User: The target is a DsrE family protein: MKVAYVISSDNSRKILRDMIIPQLEQGIHGAEVVGMFFVFDNTFMLLEGTEIGERLSALHEKTGMVLLACDQCAIEREIQDRLVSGAAIGCFPILYPTLGSAGAEQIITL

The starting nanobody, numbered sequentially along its chain: EVQLVESGGGVVQPGGSLRLSCAASGFPIRNRSMYWYRQAAGIERELIAIISWVDKLDYVDSVKGRFTISRDNSENTMYLQMNSLRAEDTGLYYCAKLLGQYIWGPEFIWGQGTLVTVSS

The two are predicted to dock like this:
Amino acid sequence: MKVAYVISSDNSRKILRDMIIPQLEQGIHGAEVVGMFFVFDNTFMLLEGTEIGERLSALHEKTGMVLLACDQCAIEREIQDRLVSGAAIGCFPILYPTLGSAGAEQIITL
Amino acid sequence: EVQLVESGGGVVQPGGSLRLSCAASGFPIRNRSMYWYRQAAGIERELIAIISWVDKLDYVDSVKGRFTISRDNSENTMYLQMNSLRAEDTGLYYCAKLLGQYIWGPEFIWGQGTLVTVSS
């Protein structure tokens, strides 16, 4: 099953760091993650030099999964030019075609 | 109001050296990702060097070991030291400031360019 995550809550950081990212690195997550979309303060997880951001960048290189930050959120936080390799900014209208092209079957909000 | 002005280009023989400057105004270059590109006649602009907002340096293979990117935050100026120049290094050299890492590609503010000619 192909899934995409919307990373929107305060708890999303811990879920990603402690559960999803390690499972993806070990190949045991049980779903193919085709993309992640980061909103609000969760966009800081994609900063160059952060543990989570660098691990997600490596997963992007390995699998091609989409790493997308909300453009308004990132610009408001002045980080749109400071993201890890493989991450990009975009808006909801771009998100839907992107996930559709990647074959997302479920979108799960964290 | 944001401007980038390159200088330091010129004519040099193969094996020679040049130091390019990129003077920035309207924003501080500290903690910004800055880029050097070059363009030979009839070819698209080619990325050659990056200094990231955390001072991580990256170079294309064709210039590794010969070119060094740096910046001086007190002068608000980025530099490109070019050593062991070759004829294929001839081109118009641009500095650029990253505006954003958009899904369709990075967007930049560009300088006007400074010409480097390597000829025997």

Model: All structures and binding effects here are computed predictions, not laboratory measurements.

User: Round 1 makes N31S and K56R in the binder. N31 grazes target R82, and K56 grazes target E48. Real talk, is this bad news for binding?

Model: No, good news: predicted binding rises, and this becomes the parent. The S31 backbone hydrogen-bonds to target R82, while R56 lies against target E48 and forms salt bridges with E48 and E54. Arginine's broad charged tip may suit that acidic pair, though either substitution could be responsible.

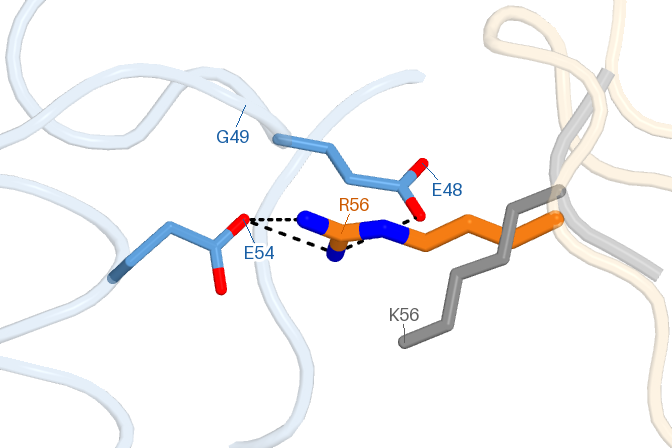
K56R, with the old side chain gray, the new one orange and target E48, G49 and E54 blue. These views use one predicted model apiece and draw its polar contacts as dashes; the text counts only contacts that most of the models share.

User: Round 2 is G100Y, in CDR3, where glycine only brushes target Q80. Does it undermine what the parent does well?

Model: No, it is predicted to build on it, and is carried forward. Y100 rests against target I75, Q80 and I89, probably covering a partly hydrophobic patch that glycine leaves open. Binder Q101 also gains contact with target D81, while binder I103 loses target I94.

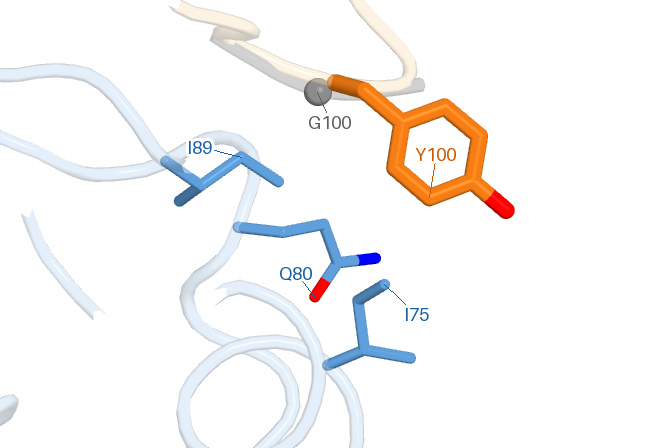
G100Y beside target I75, Q80 and I89.

User: Round 3 pairs R32N with Q101M. R32 forms a salt bridge with target D81, near the like-charged R82. Q101 makes backbone hydrogen bonds with target Q80 and I89, leans on D81 and L83, and hydrogen-bonds to the backbone of R82 and L83. Should the pair be avoided?

Model: Yes, predicted binding drops sharply. N32 hardly reaches target D81, and M101 keeps only its backbone bonds. The pose shifts, and binder W104 leaves target I94. Loosening two holds around target D81 at once may explain it.

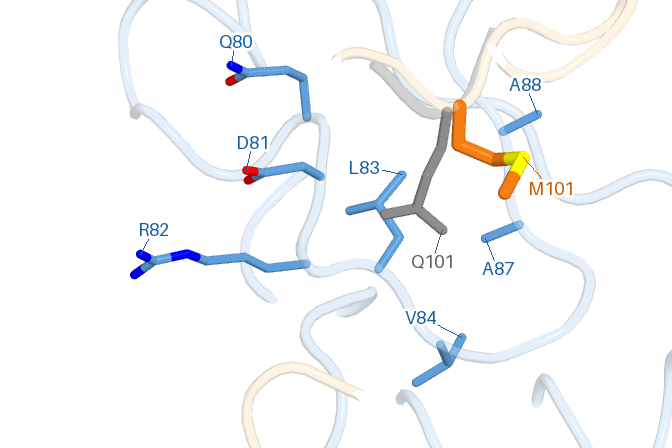
Q101M among target Q80, D81, R82 and L83.

User: Round 4 tries Q101M alone, replacing that same glutamine. Does it weaken or strengthen the association?

Model: It weakens the modelled association, so the parent stays. M101 retains just the backbone bond with target I89. Methionine lacks glutamine's hydrogen-bonding amide and, in this setting, apparently finds no packing to compensate.

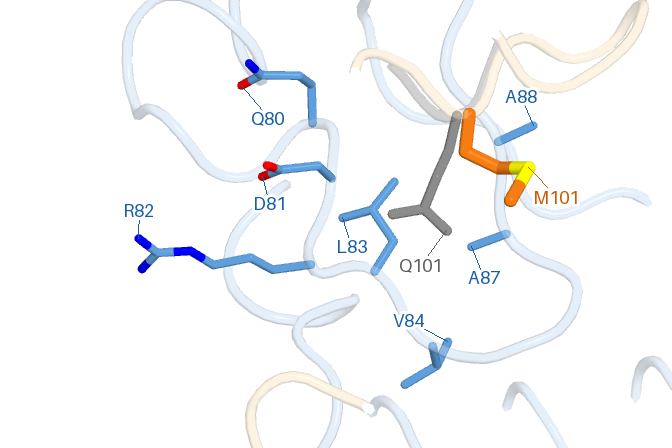
Q101M near target Q80, D81, R82 and L83.

User: Round 5 combines Y100F and Y102K. Y100 covers target I75, Q80 and I89, and Y102 also rests on I89. Could this weaken the interaction?

Model: Yes, it is expected to. F100 keeps the same contacts, but K102 only skims target A88 and I89. Binder I103 gains target T98 while losing L68, A88 and its backbone bond with I89. A charge on this hydrophobic strand seems the likelier cause, though it is not isolated.

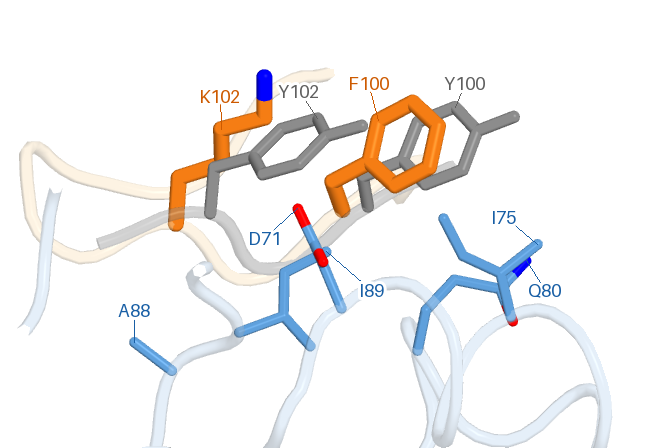
Y100F and Y102K with target I75, Q80, A88 and I89.

User: Round 6 brings Y100R and Q101M, replacing the ring on target I75, Q80 and I89 and the glutamine along the target's Q80–L83 loop. Is that bad news for binding?

Model: Yes, predicted binding suffers badly. R100 loses target I75. M101 keeps its backbone bonds and reaches target A88 but loses glutamine's other contacts, and binder S31 loses its bond to target R82. The losses at adjacent positions probably compound.

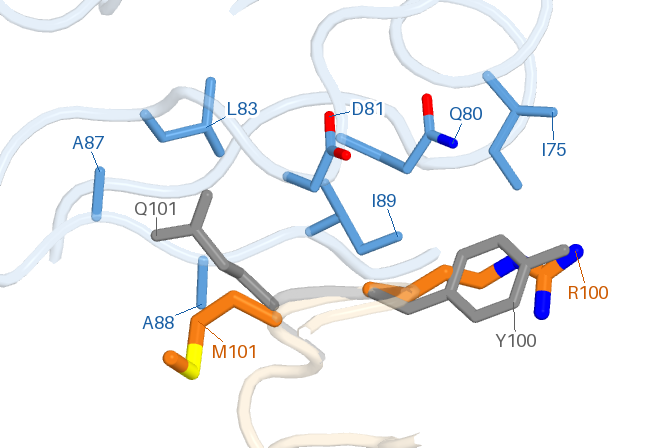
Y100R and Q101M with target I75, Q80, L83 and I89.

User: Round 7 makes W53S and R56K in CDR2. W53 lies across target L47, E48 and R82, hydrogen-bonding to E48 and the R82 backbone. R56 pairs with target E48 and E54. Do these undermine the parent?

Model: Yes, computed binding falls. S53 hydrogen-bonds to target E48 and touches R82 but misses L47, and K56 has no lasting contact. Binder K97 gains a salt bridge with target D81, while binder S31 loses its bond. Both the missing ring and the lost arginine bridges may matter.

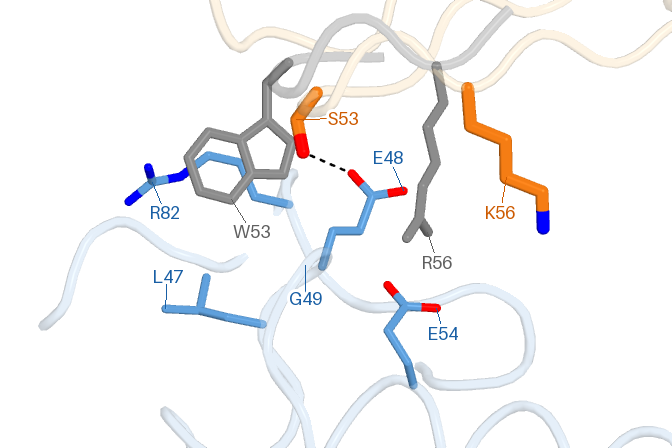
W53S and R56K beside target L47, E48, E54 and R82.

User: Round 8 tries S33K and Y100H. S33 lightly touches target D81, and Y100 sits on target I75, Q80 and I89. Should these be avoided?

Model: Yes, the predicted drop is large. H100 keeps those contacts, while K33 merely brushes target E48 and L83. Binder S31 and Q101 lose their bonds to target R82, and Q101 comes off target D81. New links from binder K97 to target D81 and binder Q101 to target A87 seem insufficient. The longer lysine may disturb its neighbours, but histidine could contribute.

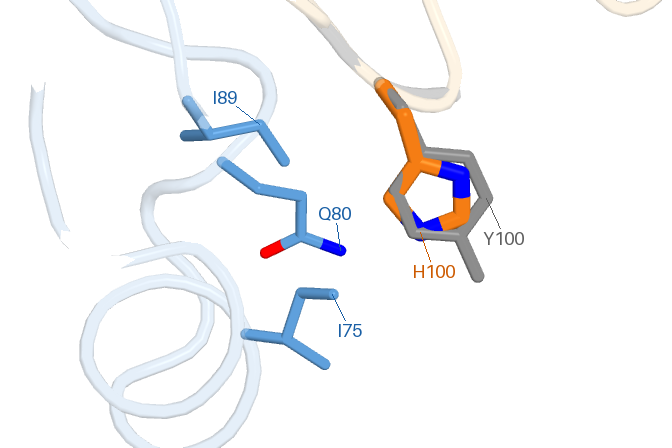
Y100H against target I75, Q80 and I89.

User: Round 9 is W53Q with Q101V. W53 spans target L47, E48 and R82, and Q101 holds the target's Q80–L83 loop and I89. Is the association weaker or stronger?

Model: Far weaker in the prediction, with no reliable binding arrangement from which to read contacts. Plausibly glutamine cannot replace the broad ring, and valine is too short to lie along the loop.

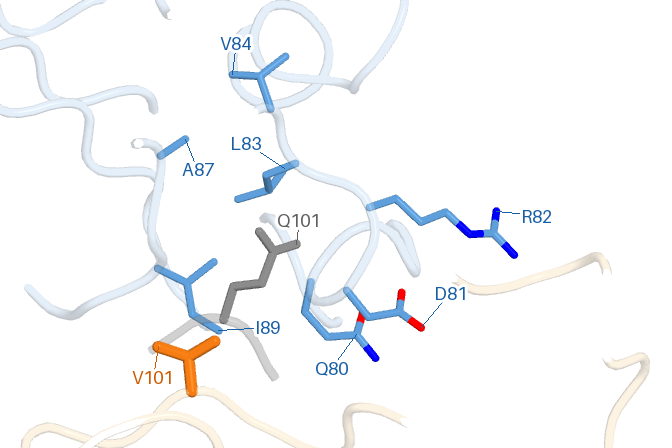
Q101V, laid onto the parent's pose, near target Q80, D81, R82 and L83.

User: Round 10 makes L98F and W104L. L98 rests on target D81, and W104 on target I94. Could they weaken the interaction?

Model: Yes, a severe weakening is predicted, and the binder cannot be placed with confidence. Phenylalanine might crowd target D81, or leucine might leave target I94 uncovered, but both ideas are conjecture.

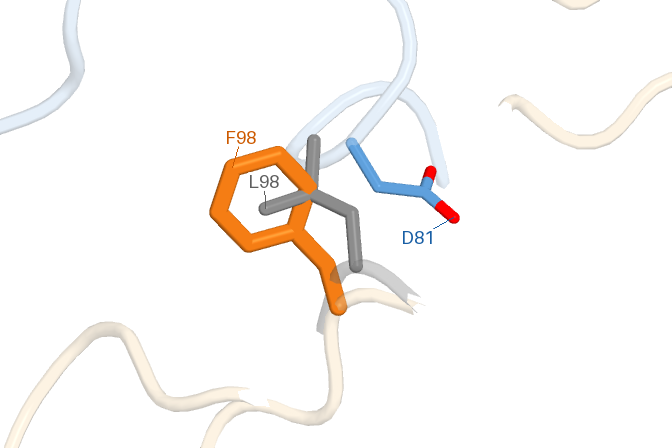
L98F, laid onto the parent's pose, beside target D81.

User: Round 11 combines Q101M and P106K. Q101 holds the target's Q80–L83 loop and I89, while P106 has no steady contact. Frankly, is this bad news?

Model: No, good news: predicted binding rises, and both substitutions enter the parent. M101 keeps the backbone bonds with target Q80 and I89 and now nestles against D81, R82 and L83. K106 makes no stable contact. Since Q101M alone does worse, replacing the proline may help indirectly, perhaps letting CDR3 seat the methionine.

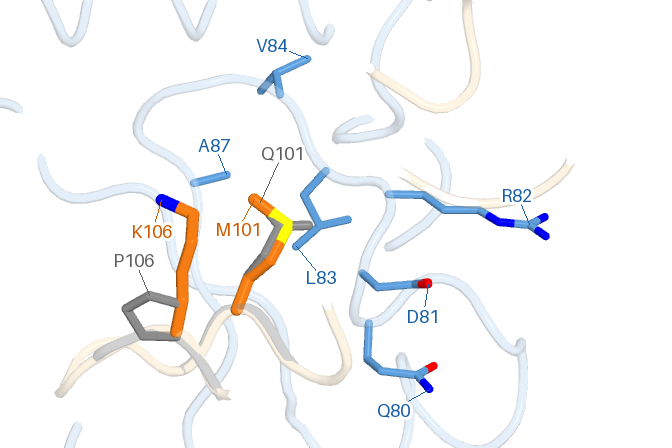
Q101M and P106K with target Q80, D81, R82 and L83.

User: Round 12 pairs W53S with Y100L. Here W53 contacts target L47 and R82, and Y100 covers target I75, Q80 and I89. Does this undermine the parent's strengths?

Model: Yes, heavily, by the prediction. L100 keeps the same partners, but S53 gives up target L47 and the bond to R82's backbone while bonding to E48. Binder S31 and M101 lose bonds to target R82 and Q80 respectively, although binder K97 pairs with target D81. The contacts suggest the missing tryptophan matters most.

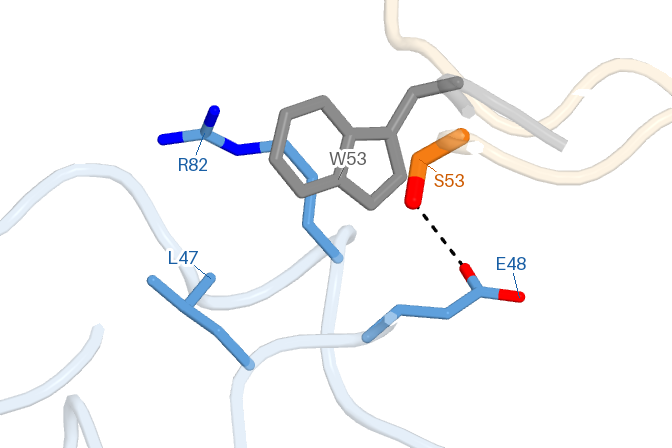
W53S beside target L47, E48 and R82.

User: Round 13 tries V54H and M101E. V54 touches target E48, and M101 lines the target's Q80–L83 loop. Should this combination be avoided?

Model: Yes, predicted binding drops steeply, and no trustworthy pose emerges. Glutamate may be repelled by target D81, though histidine's share is unknown.

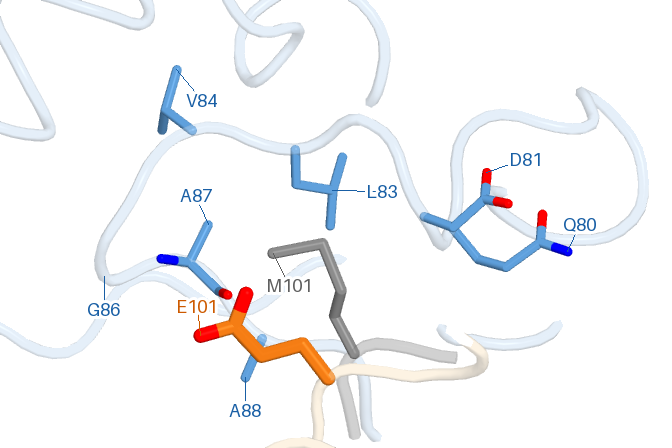
M101E among target Q80, D81, L83 and V84.

User: Round 14 makes L98N and M101Y. Both old residues lean on target D81, and M101 also on target R82 and L83. Does this weaken or strengthen the association?

Model: It greatly weakens the computed association, leaving the binder's placement uncertain. A rigid ring may fit poorly where flexible methionine lies, and asparagine offers less nonpolar surface than leucine.

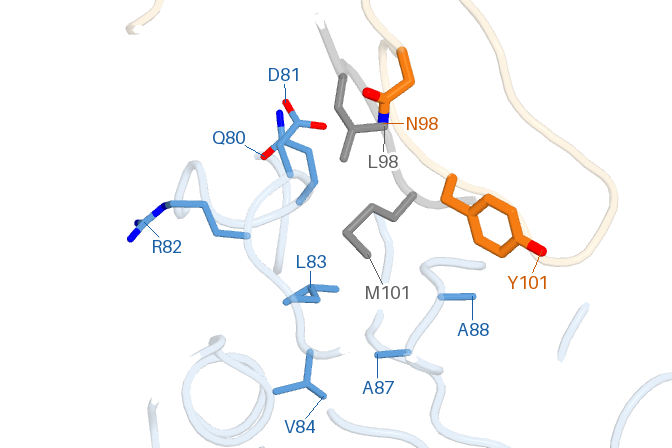
L98N and M101Y near target Q80, D81, R82 and L83.

User: Round 15 is R32N with V54I. R32 bridges to target D81 close to R82, and V54 rests on target E48. Could these weaken the interaction?

Model: Unlikely; they are predicted to strengthen it, and both are carried forward. N32 only grazes target D81, and I54 still rests on target E48. Relief of repulsion from target R82 or fuller packing by isoleucine may outweigh the lost bridge. R32N also features in round 3's large loss, so it earns no credit alone.

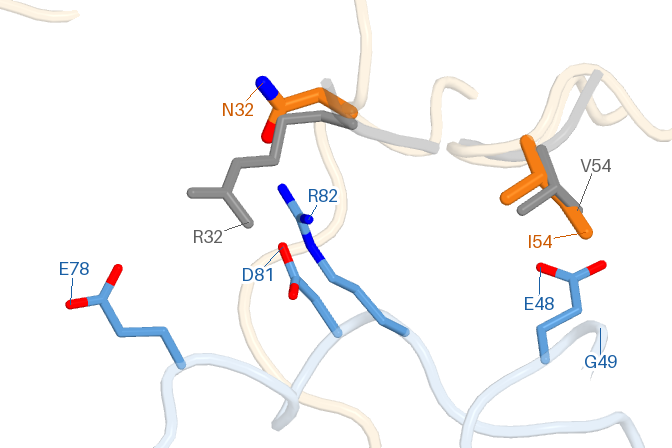
R32N and V54I with target E48, D81 and R82.

User: Round 16 brings L98I and Y100Q. L98 touches target D81, and Y100 covers target I75, Q80 and I89. Is this bad news for binding?

Model: Yes, modelled binding suffers. I98 still meets target D81, but Q100 keeps only target Q80. Binder W53 loses packing on target E48, while binder I103 gains target I94. Uncovering the target's isoleucines or altering the branching at binder position 98 might contribute; the contacts do not settle it.

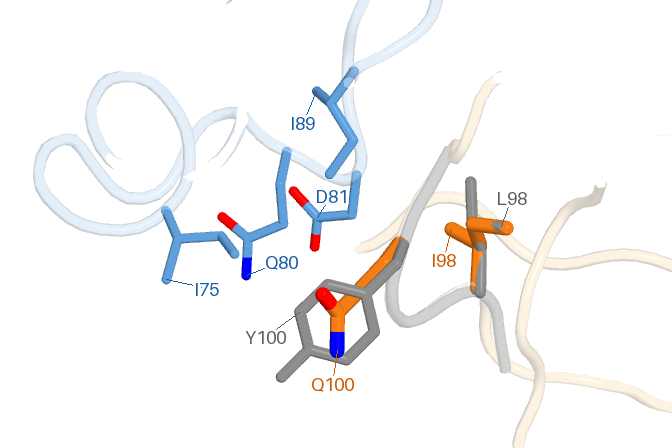
L98I and Y100Q beside target I75, Q80, D81 and I89.

User: Round 17 makes R30S and Y100A. R30 has no lasting contact, and Y100 covers that same patch. Does this undermine the parent?

Model: No, it keeps pace in the prediction, though the parent stays. S30 makes no steady contact, and A100 touches only target Q80. The contacts do not explain this tolerance: either the ring is dispensable here or R30S offsets its loss.

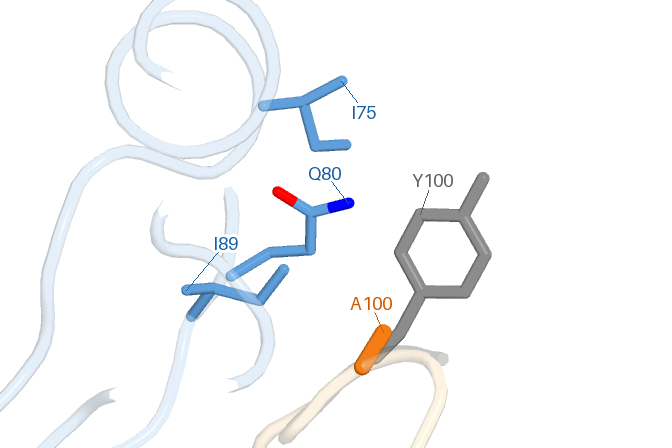
Y100A near target I75, Q80 and I89.

User: Which design ranks best overall?

Model: The round 15 design, with N31S, R32N, V54I, K56R, G100Y, Q101M and P106K. It has a confidently modelled interface and is predicted to bind far better than the start.

Its sequence: EVQLVESGGGVVQPGGSLRLSCAASGFPIRSNSMYWYRQAAGIERELIAIISWIDRLDYVDSVKGRFTISRDNSENTMYLQMNSLRAEDTGLYYCAKLLYMYIWGKEFIWGQGTLVTVSS

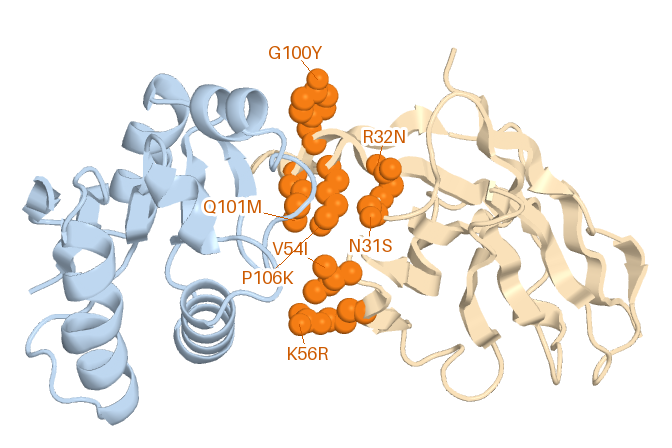
The final complex, with the target pale blue, the binder pale orange and side chains that differ from the start as orange spheres.

User: What does this target want from a binder?

Model: The predictions favor a CDR3 whose backbone, at positions 101 and 103, pairs with target Q80 and I89, surrounded by nonpolar packing. Binder Y102, I103 and W104 cover target L68, A88, I89 and I94, while binder L98 rests on target D81. At binder position 100, tyrosine beats glycine, although alanine with R30S keeps pace. Position 101 suits an unbranched, neutral side chain: glutamine, or methionine when K106 accompanies it.

In CDR2, they favor the broad W53 ring over target L47 and R82, an aliphatic residue at 54, and R56 facing target E48 and E54.

They disfavor Q101M without P106K. On the less certain evidence of paired substitutions, they also disfavor shrinking binder W53 or W104, replacing L98, placing lysine at 33 or 102, and putting an acidic, branched or aromatic side chain at 101.